The nanobody covers a largely hydrophobic surface of a VapC family toxin from an Acetobacteraceae type II toxin-antitoxin system, where helices, strands and loops present aromatic and aliphatic side chains among a few charged ones. All structures and binding effects described here are predicted by a model, and none is measured in the laboratory.

Target sequence: MSAAGHAGMQGGEVYVIAETVWEITRKAADGKLPPFAPFDDLGFPTFLRERGYKPLAVDWDIAARAATLPPHHRDPMDRMLIATSIATGLPIITNDAAFAAYGVRLVW

Starting binder: EVKLVESGGGLVQPGGSLRLSCAASGSDSNFLFMGWYRQTPGKQRDLVADIDPFGNPYYGDSVKGRFTISRDNTKNTVYLQMNSLKPEDTAVYYCYGLTLSGNGYWGQGTQVTVSS

Co-folded model of the target and the binder:
């Protein structure tokens, strides 16, 4: 399961963690996601900024928490998203009910 | 697998209207973004509009104010209402979708022709 497209929401704003940007940018570079314009290394960040989406950093404390989460999810990108949600209180945008095992709020 | 099927294209006079539809089907049809690109011969596909799951639209500058995108999440369908059509809107219109899992899909395209 890719972590791409997962984001938190607070006060009507949608946040995207850097790891999601990395994964989408890699897929676009492989020719799998051609809708981004301009088609350069900042294509997806530009796409997000134009739509009002906000960046959200993963700091050292969040990374350490992600490493120690119970093993319901093994994907490092998903674990970063979950740890960010725990740290910030922001819900995760997903239809994957497995994320609920960590006690985070889900919206879809 | 995911399949996107466009409909509603055709020939229309300048100033006229068309409504495009794109229906998504398949096992990975949970789209974060759905929308439309268009392409004229010899050029790259240009963004027309897209829409997120919450109904927030985004429009390319050349269509803003004339086109309206909407989305029915229960039918996995996106719509493009095209008003005040101009000859420069003539193109093949492609539906696209970016899923929650980070996969991108294109439809086969539908021709829109605006000419007197």
């Amino acid at each position: 399961m890719s972590a791409a497209g997962h984001a938190g929401m607070q006060g009507g704003e949608v946040y995207v963690i850097a790891e999601t940007v990395w994964e989408i940018t890699r897929k676009a570079a492989d020719g799998k996601l051609p809708p981004f314009a301009p088609f350069d290394d900042l294509g997806f960040p530009t796409f997000l900024r134009e739509r009002g989406y906000k960046p959200l950093a993963v700091d050292w404390d969040i990374a350490a928490r992600a490493a120690t989460l119970p093993p319901h999810h093994r994907d490092p990108m998903d674990r970063m998203l979950i740890a960010t949600s725990i740290a910030t209180g922001l819900p995760i945008i997903t239809n994957d009910a497995a994320f609920a095992a960590y006690g985070v709020r889900l919206v879809w | 697998e995911v399949k996107l099927v466009e409909s509603g294209g055709g020939l229309v006079q300048p100033g006229g209207s068309l409504r495009l539809s794109c229906a998504a089907s398949g096992s990975d049809s949970n789209f974060l973004f759905m929308g439309w690109y268009r392409q004229t011969p010899g050029k790259q596909r240009d963004l027309v509009a897209d829409i997120d799951p919450f109904g927030n639209p985004y429009y390319g500058d050349s269509v803003k104010g004339r086109f309206t995108i909407s989305r029915d999440n229960t039918k996995n369908t996106v719509y493009l209402q095209m008003n005040s059509l101009k000859p420069e809107d003539t193109a093949v219109y492609y539906c696209y979708g970016l899923t929650l899992s980070g996969n991108g899909y294109w439809g086969q395209g539908t021709q829109v022709t605006v000419s007197s």

Numbering is sequential along each chain and follows no antibody scheme. Every swap is made in the binder, and each design is compared with its parent, the best design up to that point.

Design 1 makes the CDR3 swap G102Y, at a glycine whose backbone hydrogen-bonds to target K27. The modelled interface improves. Y102 keeps that bond, lies against target M1, T20, E23, I24 and K27, and hydrogen-bonds to T20 and the M1 backbone. The side chain probably helps by covering helix surface that glycine leaves bare, and it is carried forward.

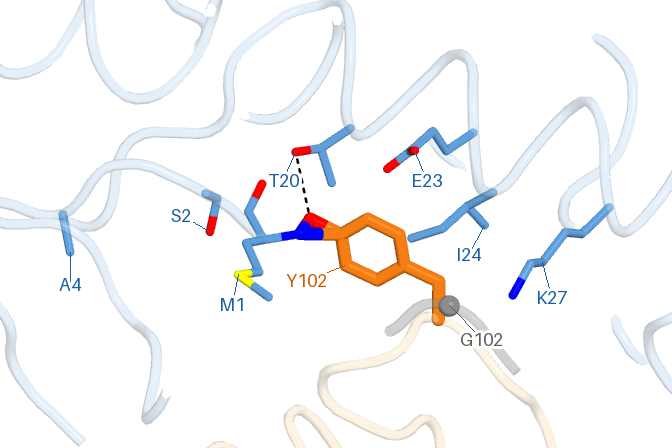
G102Y beside target M1, T20, E23, I24 and K27, with the old residue gray, the new one orange and the target blue. These views use one predicted model apiece and draw its polar contacts as dashes; a bond that most other predictions lack is treated as absent in the text.

Design 2 is D52E/Y58K/L100V. In the parent, D52 hydrogen-bonds to target Y53, Y58 rests on target E50 and R51, and L100 meets target T94, N95 and W108. The design scores far below the parent. It has no reliable pose, so the cause is uncertain, although a lysine beside target R51 could be repelled.

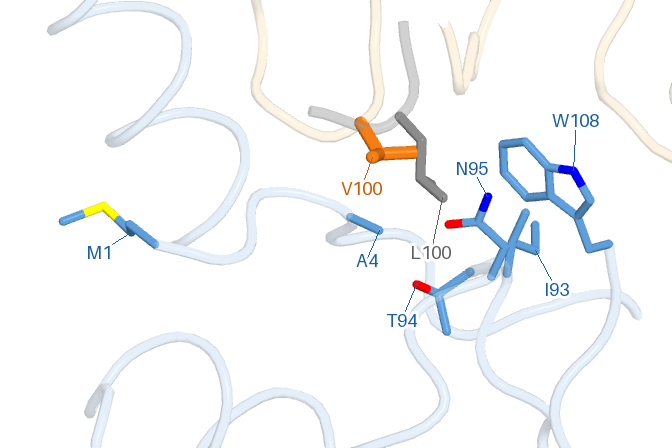
L100V with target I93, T94, N95 and W108.

In design 3, L32W/L98F/G104L, the old L32 grazes target I93 and W108, L98 contacts target I24, and G104 hardly reaches target L33 and P34. This design is predicted to bind more tightly and becomes the parent. In a shifted pose, W32 in CDR1 sits among target H6, V16, F44, L48 and Y53, hydrogen-bonding to H6 and Y53. In CDR3, F98 spans target I24, F39 and F44, while L104 covers target P34, F36 and F39. Burying more hydrophobic surface is the likely benefit, though no swap can be credited alone.

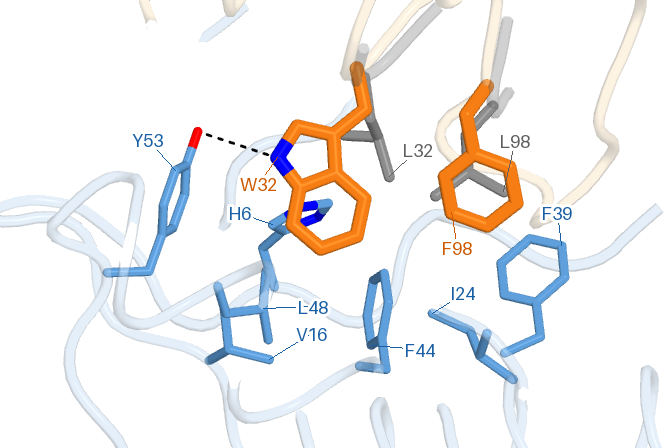
L32W and L98F among target H6, V16, I24, F39, F44, L48 and Y53.

Design 4, Y102I, replaces a ring that now touches target T20, E23 and I24 and hydrogen-bonds to T20. Predicted binding is about the same, and the parent stays. I102 contacts target A4, E23, I24 and K27 and retains the backbone bond to K27, suggesting that neither the ring nor its hydroxyl is essential.

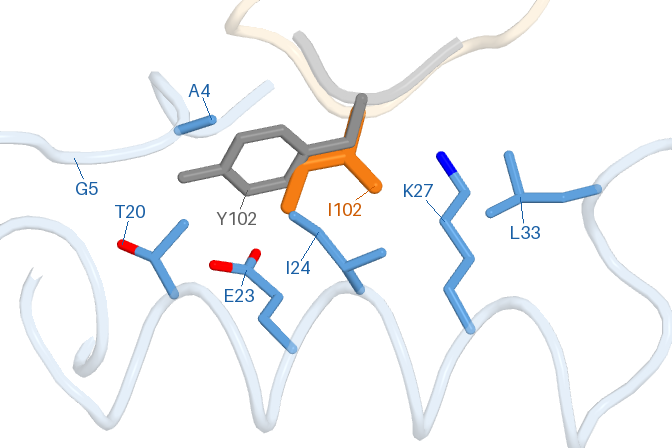
Y102I near target A4, T20, E23, I24 and K27.

Design 5, D52L/Y102D, changes the same tyrosine together with the CDR2 aspartate bonded to target Y53. It scores about level with the parent and is not adopted. L52 lies against target V14 and Y53, and D102 still contacts target E23 and I24 despite sharing the charge of E23. New nonpolar contact in CDR2 may offset that repulsion and the contacts that binder W32 loses.

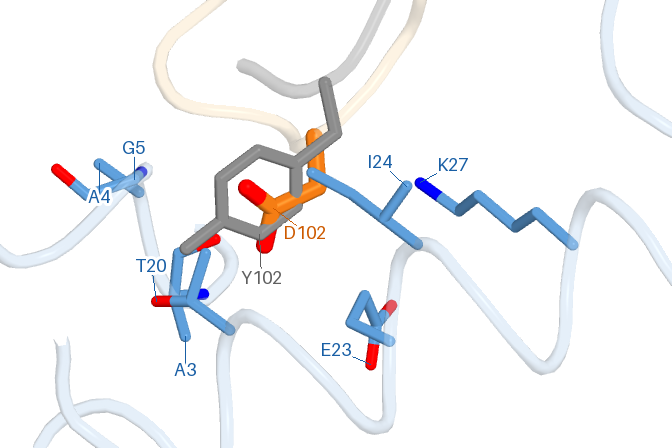
Y102D with target T20, E23, I24 and K27.

Design 6 combines F33Y/D50N/Y102T. The parent's F33 nestles against target F47, L48, R51 and Y53, D50 forms a salt bridge with target R51, and Y102 covers target T20, E23 and I24. Predicted binding is far worse, and the model cannot place the binder with confidence. Loss of the salt bridge is a plausible cause, but the other swaps may contribute.

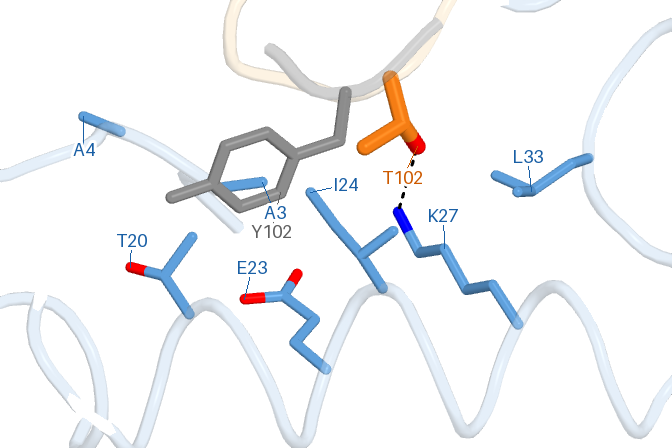
Y102T alongside target T20, E23, I24 and K27.

Design 7 is N30S/Y96W/S101N. N30 hydrogen-bonds to target N95 and touches target W108, Y96 leans on target F36, and S101 skims target S2 and K27. The modelled interface is essentially as good as before, and the parent is retained. W96 reaches target P38 and F47, while S30 and N101 make only marginal contact, so small gains and losses may cancel.

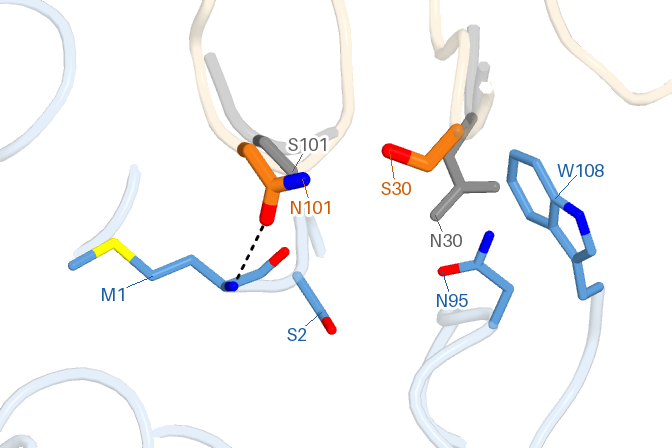
N30S and S101N with target M1, S2, N95 and W108.

Design 8, W32S/F54I/N103E, alters the tryptophan lodged by target V16, F44, L48 and Y53, the phenylalanine on target M9, V14 and I93, and an asparagine bonded to target K27. It is predicted to bind more weakly. S32 only brushes target H6, E103 loses the bond to target K27, and I54 still meets target M9 and I93. Vacating the tryptophan's hydrophobic site is probably the main cost, although it is not tested separately.

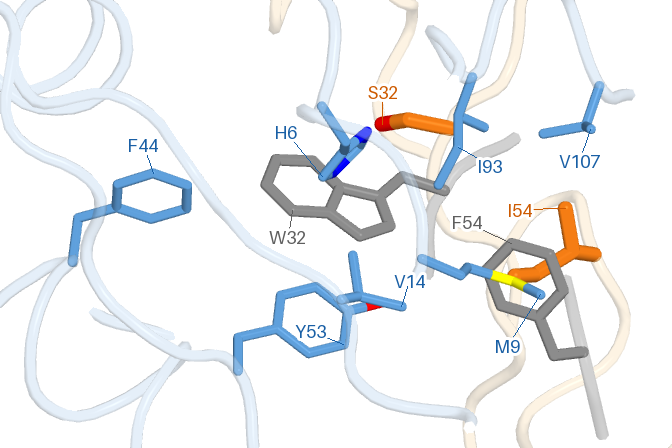
W32S and F54I near target H6, M9, V14, F44, Y53 and I93.

Design 9 pairs N30S/F54I, replacing the residues that contact target N95 and W108 and target M9, V14 and I93, respectively. It scores above the parent, and both swaps are carried forward. S30 keeps the hydrogen bond to target N95, and I54 fits against target G12 and I93. Binder P53 gains contact with target I93, and binder N73 with target W108. The smaller side chains may together let their neighbors settle closer, which would point to the other swaps as the problem in design 8.

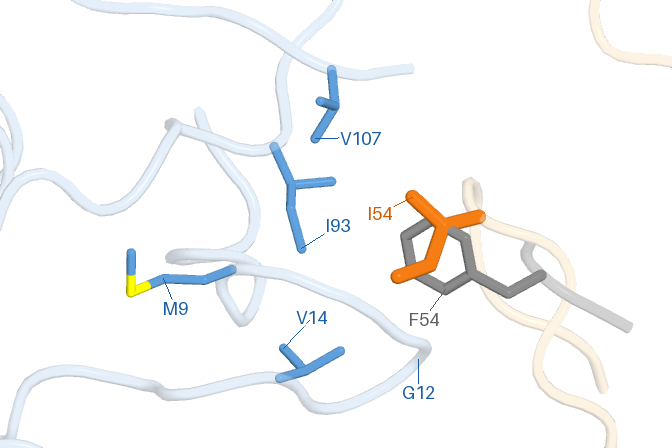
F54I among target M9, G12, V14 and I93.

In design 10, I54L/S101Y, the outgoing isoleucine touches target G12 and I93, and the serine's backbone bonds to target K27. The modelled interface deteriorates. L54 retains only target I93, while Y101 contacts target M1 and hydrogen-bonds to target D96 but gives up the K27 bond. The new interactions apparently do not repay those lost.

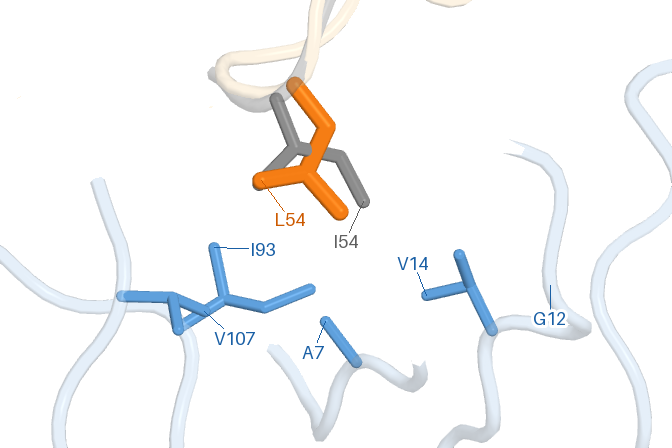
I54L beside target G12, V14 and I93.

Design 11, S30Y/D50K, changes the serine bonded to target N95 and the aspartate paired with target R51. It is predicted to bind far more weakly, and no dependable pose emerges. Lysine would turn the attraction to R51 into repulsion, and a bulky tyrosine may also fit poorly at binder position 30.

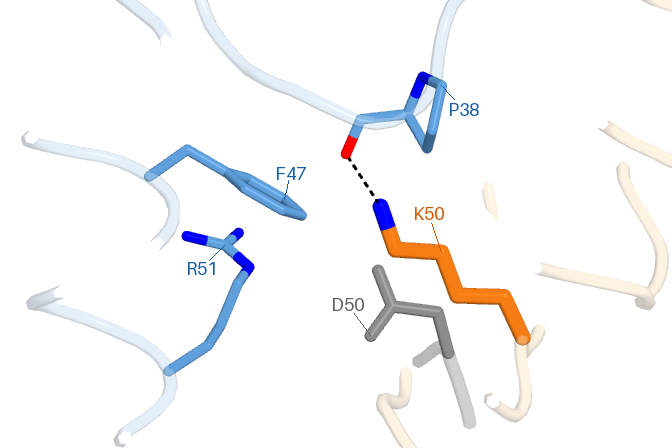
D50K with target P38, F47 and R51.

Design 12 is Y96R/N103G. Y96 now has only glancing contact with target F36 and F47, whereas N103 hydrogen-bonds to target K27. The result scores below the parent. R96 scarcely reaches target F36 and A37, and G103 makes no stable contact. The missing hydrogen bond, a more flexible CDR3 or a charge beside nonpolar surface could each be responsible.

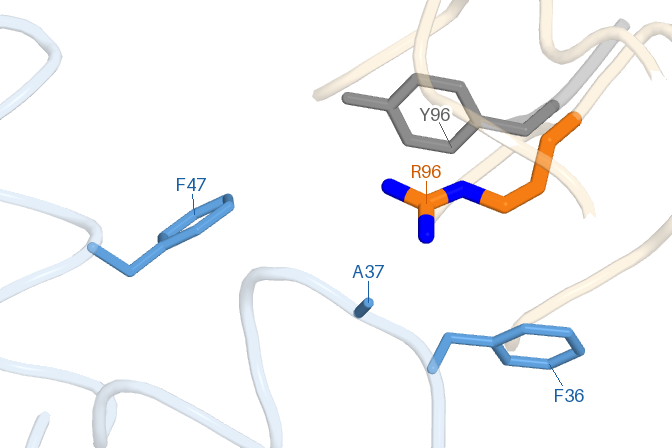
Y96R near target F36, A37 and F47.

Design 13, D52Y/N56L/Y96W, replaces residues that hydrogen-bond to target Y53 and the target G12 backbone, along with the lightly engaged Y96. The modelled interface deteriorates sharply. Y52 contacts target V14, Y53 and I93, L56 meets target V14, and W96 lies on target P38 and F47. Both CDR2 hydrogen bonds disappear, and binder W32 loses part of its site. Because Y96W and a leucine at position 52 are tolerated in earlier combinations, the bulk of Y52 or the loss of N56 is the likelier cause.

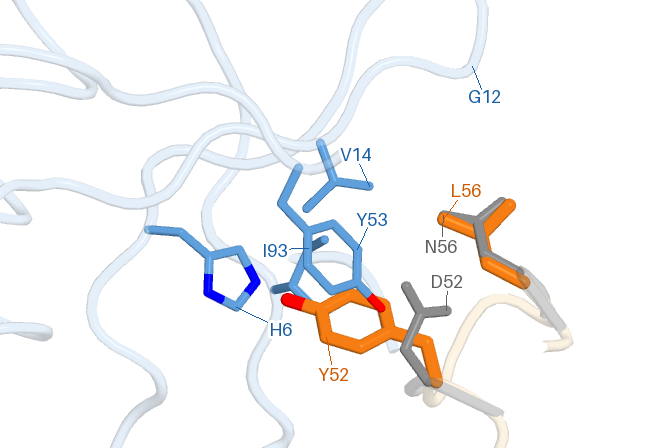
D52Y and N56L with target G12, V14, Y53 and I93.

Design 14 introduces F33L/S101Y, where F33 contacts target F47, L48, R51 and Y53 and S101 makes a backbone bond to target K27. It is predicted to bind worse. Binder L33 reaches only target F47, and Y101 only target M1. Leucine probably underfills the ring's site, although S101Y, shared with design 10, may carry a cost of its own.

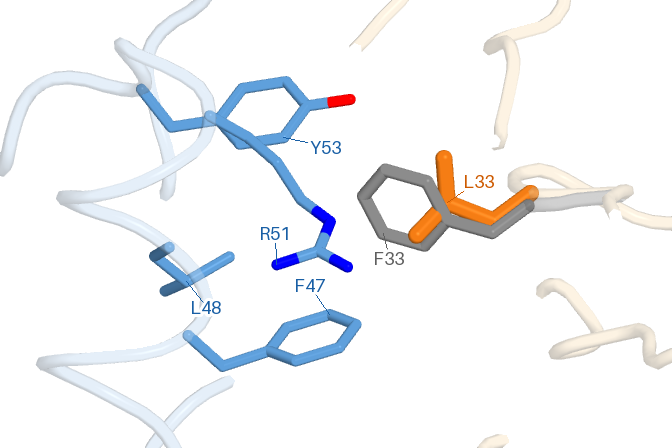
F33L beside target F47, L48, R51 and Y53.

Design 15, D50Y/Y102N, swaps the salt-bridge partner of target R51 and the tyrosine lying on target M1, T20, E23 and I24. It scores far below the parent. Y50 touches target P38 and F47 and hydrogen-bonds to R51, while N102 contacts target E23 and I24 and hydrogen-bonds to E23. Since position 102 accepts varied side chains, the likelier explanation is that a large neutral residue cannot replace the charge pair.

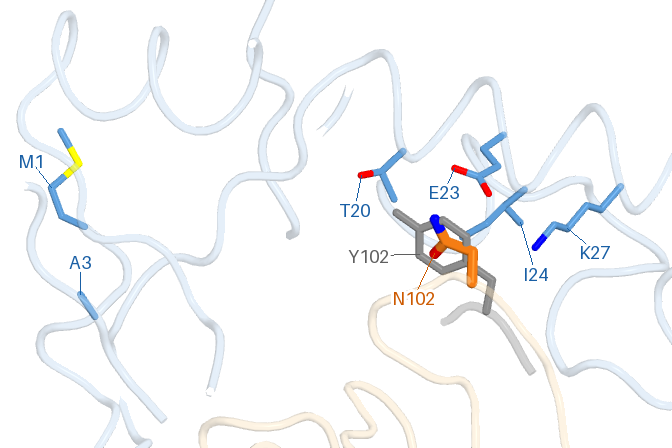
Y102N near target M1, T20, E23, I24 and K27.

Design 16 is F31L/W32Y/Y102G. F31 grazes target W108, W32 contacts target A4, V16, T20, F44, L48 and Y53, and Y102 covers the target helix around I24. Predicted binding is weaker. The pose shifts, and Y32 keeps the bond to target Y53 but otherwise meets only target I93, while L31 and G102 make little contact. The loss probably reflects less buried surface at both 32 and 102.

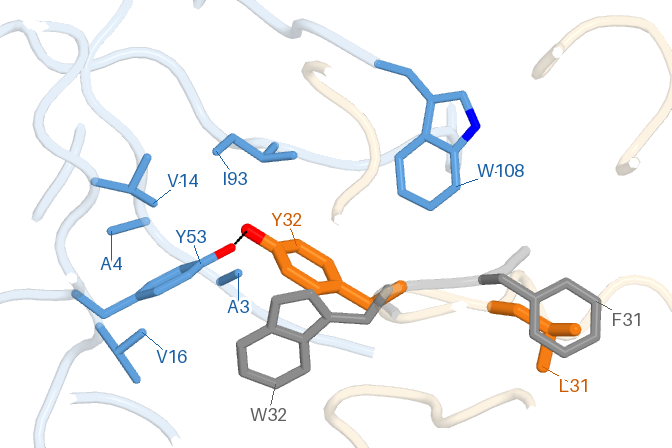
W32Y and F31L with target A4, V16, Y53, I93 and W108.

Design 17 makes Y102Q alone, again removing the ring from target M1, T20, E23 and I24. It scores about the same as the parent, which is kept. Q102 lies along target M1, E23, I24 and K27, hydrogen-bonds to E23 and preserves the backbone bond to K27. A long polar side chain appears to cover this patch as well as tyrosine does.

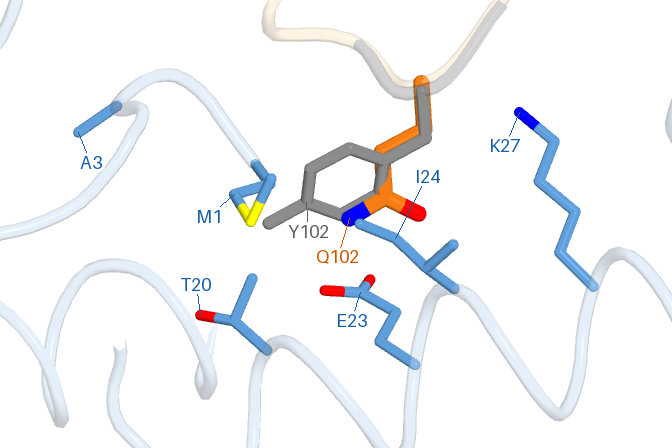
Y102Q alongside target M1, T20, E23, I24 and K27.

Design 18, D50R/F98G, changes the aspartate paired with target R51 and the ring set against target I24, F39 and F44. It is predicted to bind far worse, and its placement on the target is unresolved. Charge repulsion and an emptied hydrophobic site are both plausible causes.

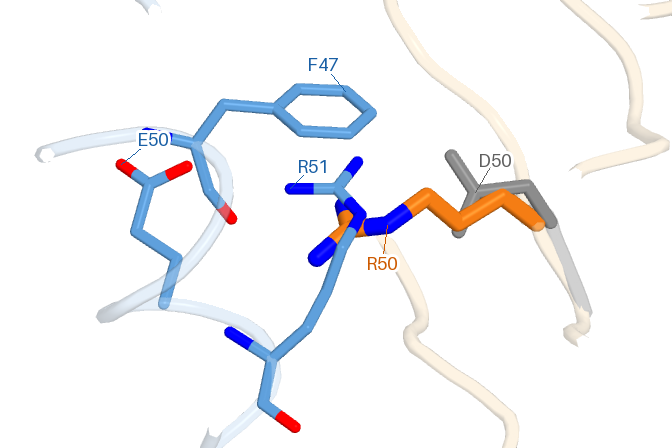
D50R, laid onto the parent's pose, with target F47, E50 and R51.

The best design overall is design 9, which carries N30S/L32W/F54I/L98F/G102Y/G104L and scores far above the starting nanobody, with a confidently modelled interface.

Final binder: EVKLVESGGGLVQPGGSLRLSCAASGSDSSFWFMGWYRQTPGKQRDLVADIDPIGNPYYGDSVKGRFTISRDNTKNTVYLQMNSLKPEDTAVYYCYGFTLSYNLYWGQGTQVTVSS

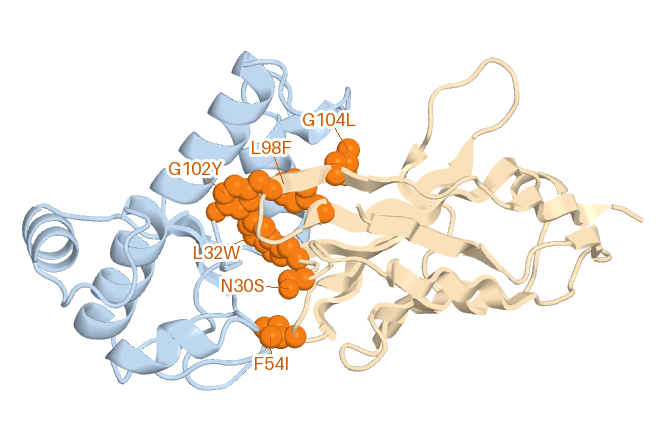
The final complex, with the target pale blue, the binder pale orange and the side chains that differ from the start as orange spheres.

The predictions favor large hydrophobic side chains over the target's nonpolar surface: binder W32 against target V16, F44, L48 and Y53, binder F33 against target F47 and L48, binder F98 against target I24, F39 and F44, and binder L104 against target P34, F36 and F39. Binder position 102 does better with a side chain that reaches target E23 and I24, and tyrosine, isoleucine and glutamine serve about equally. Near target I93 and N95, the smaller binder pair S30 and I54 is preferred.

Among polar contacts, the predictions favor an aspartate at binder position 50 opposite target R51, since every design that replaces it fares far worse, though always with other swaps present. They also support keeping the hydrogen bonds from binder S101 and N103 to target K27, and from binder N56 to target G12. The changes to avoid, judged mostly from combined swaps, are a neutral or positive residue at 50, smaller side chains at 32, 33 or 98, glycine at 102, and tyrosine at 52 or 101.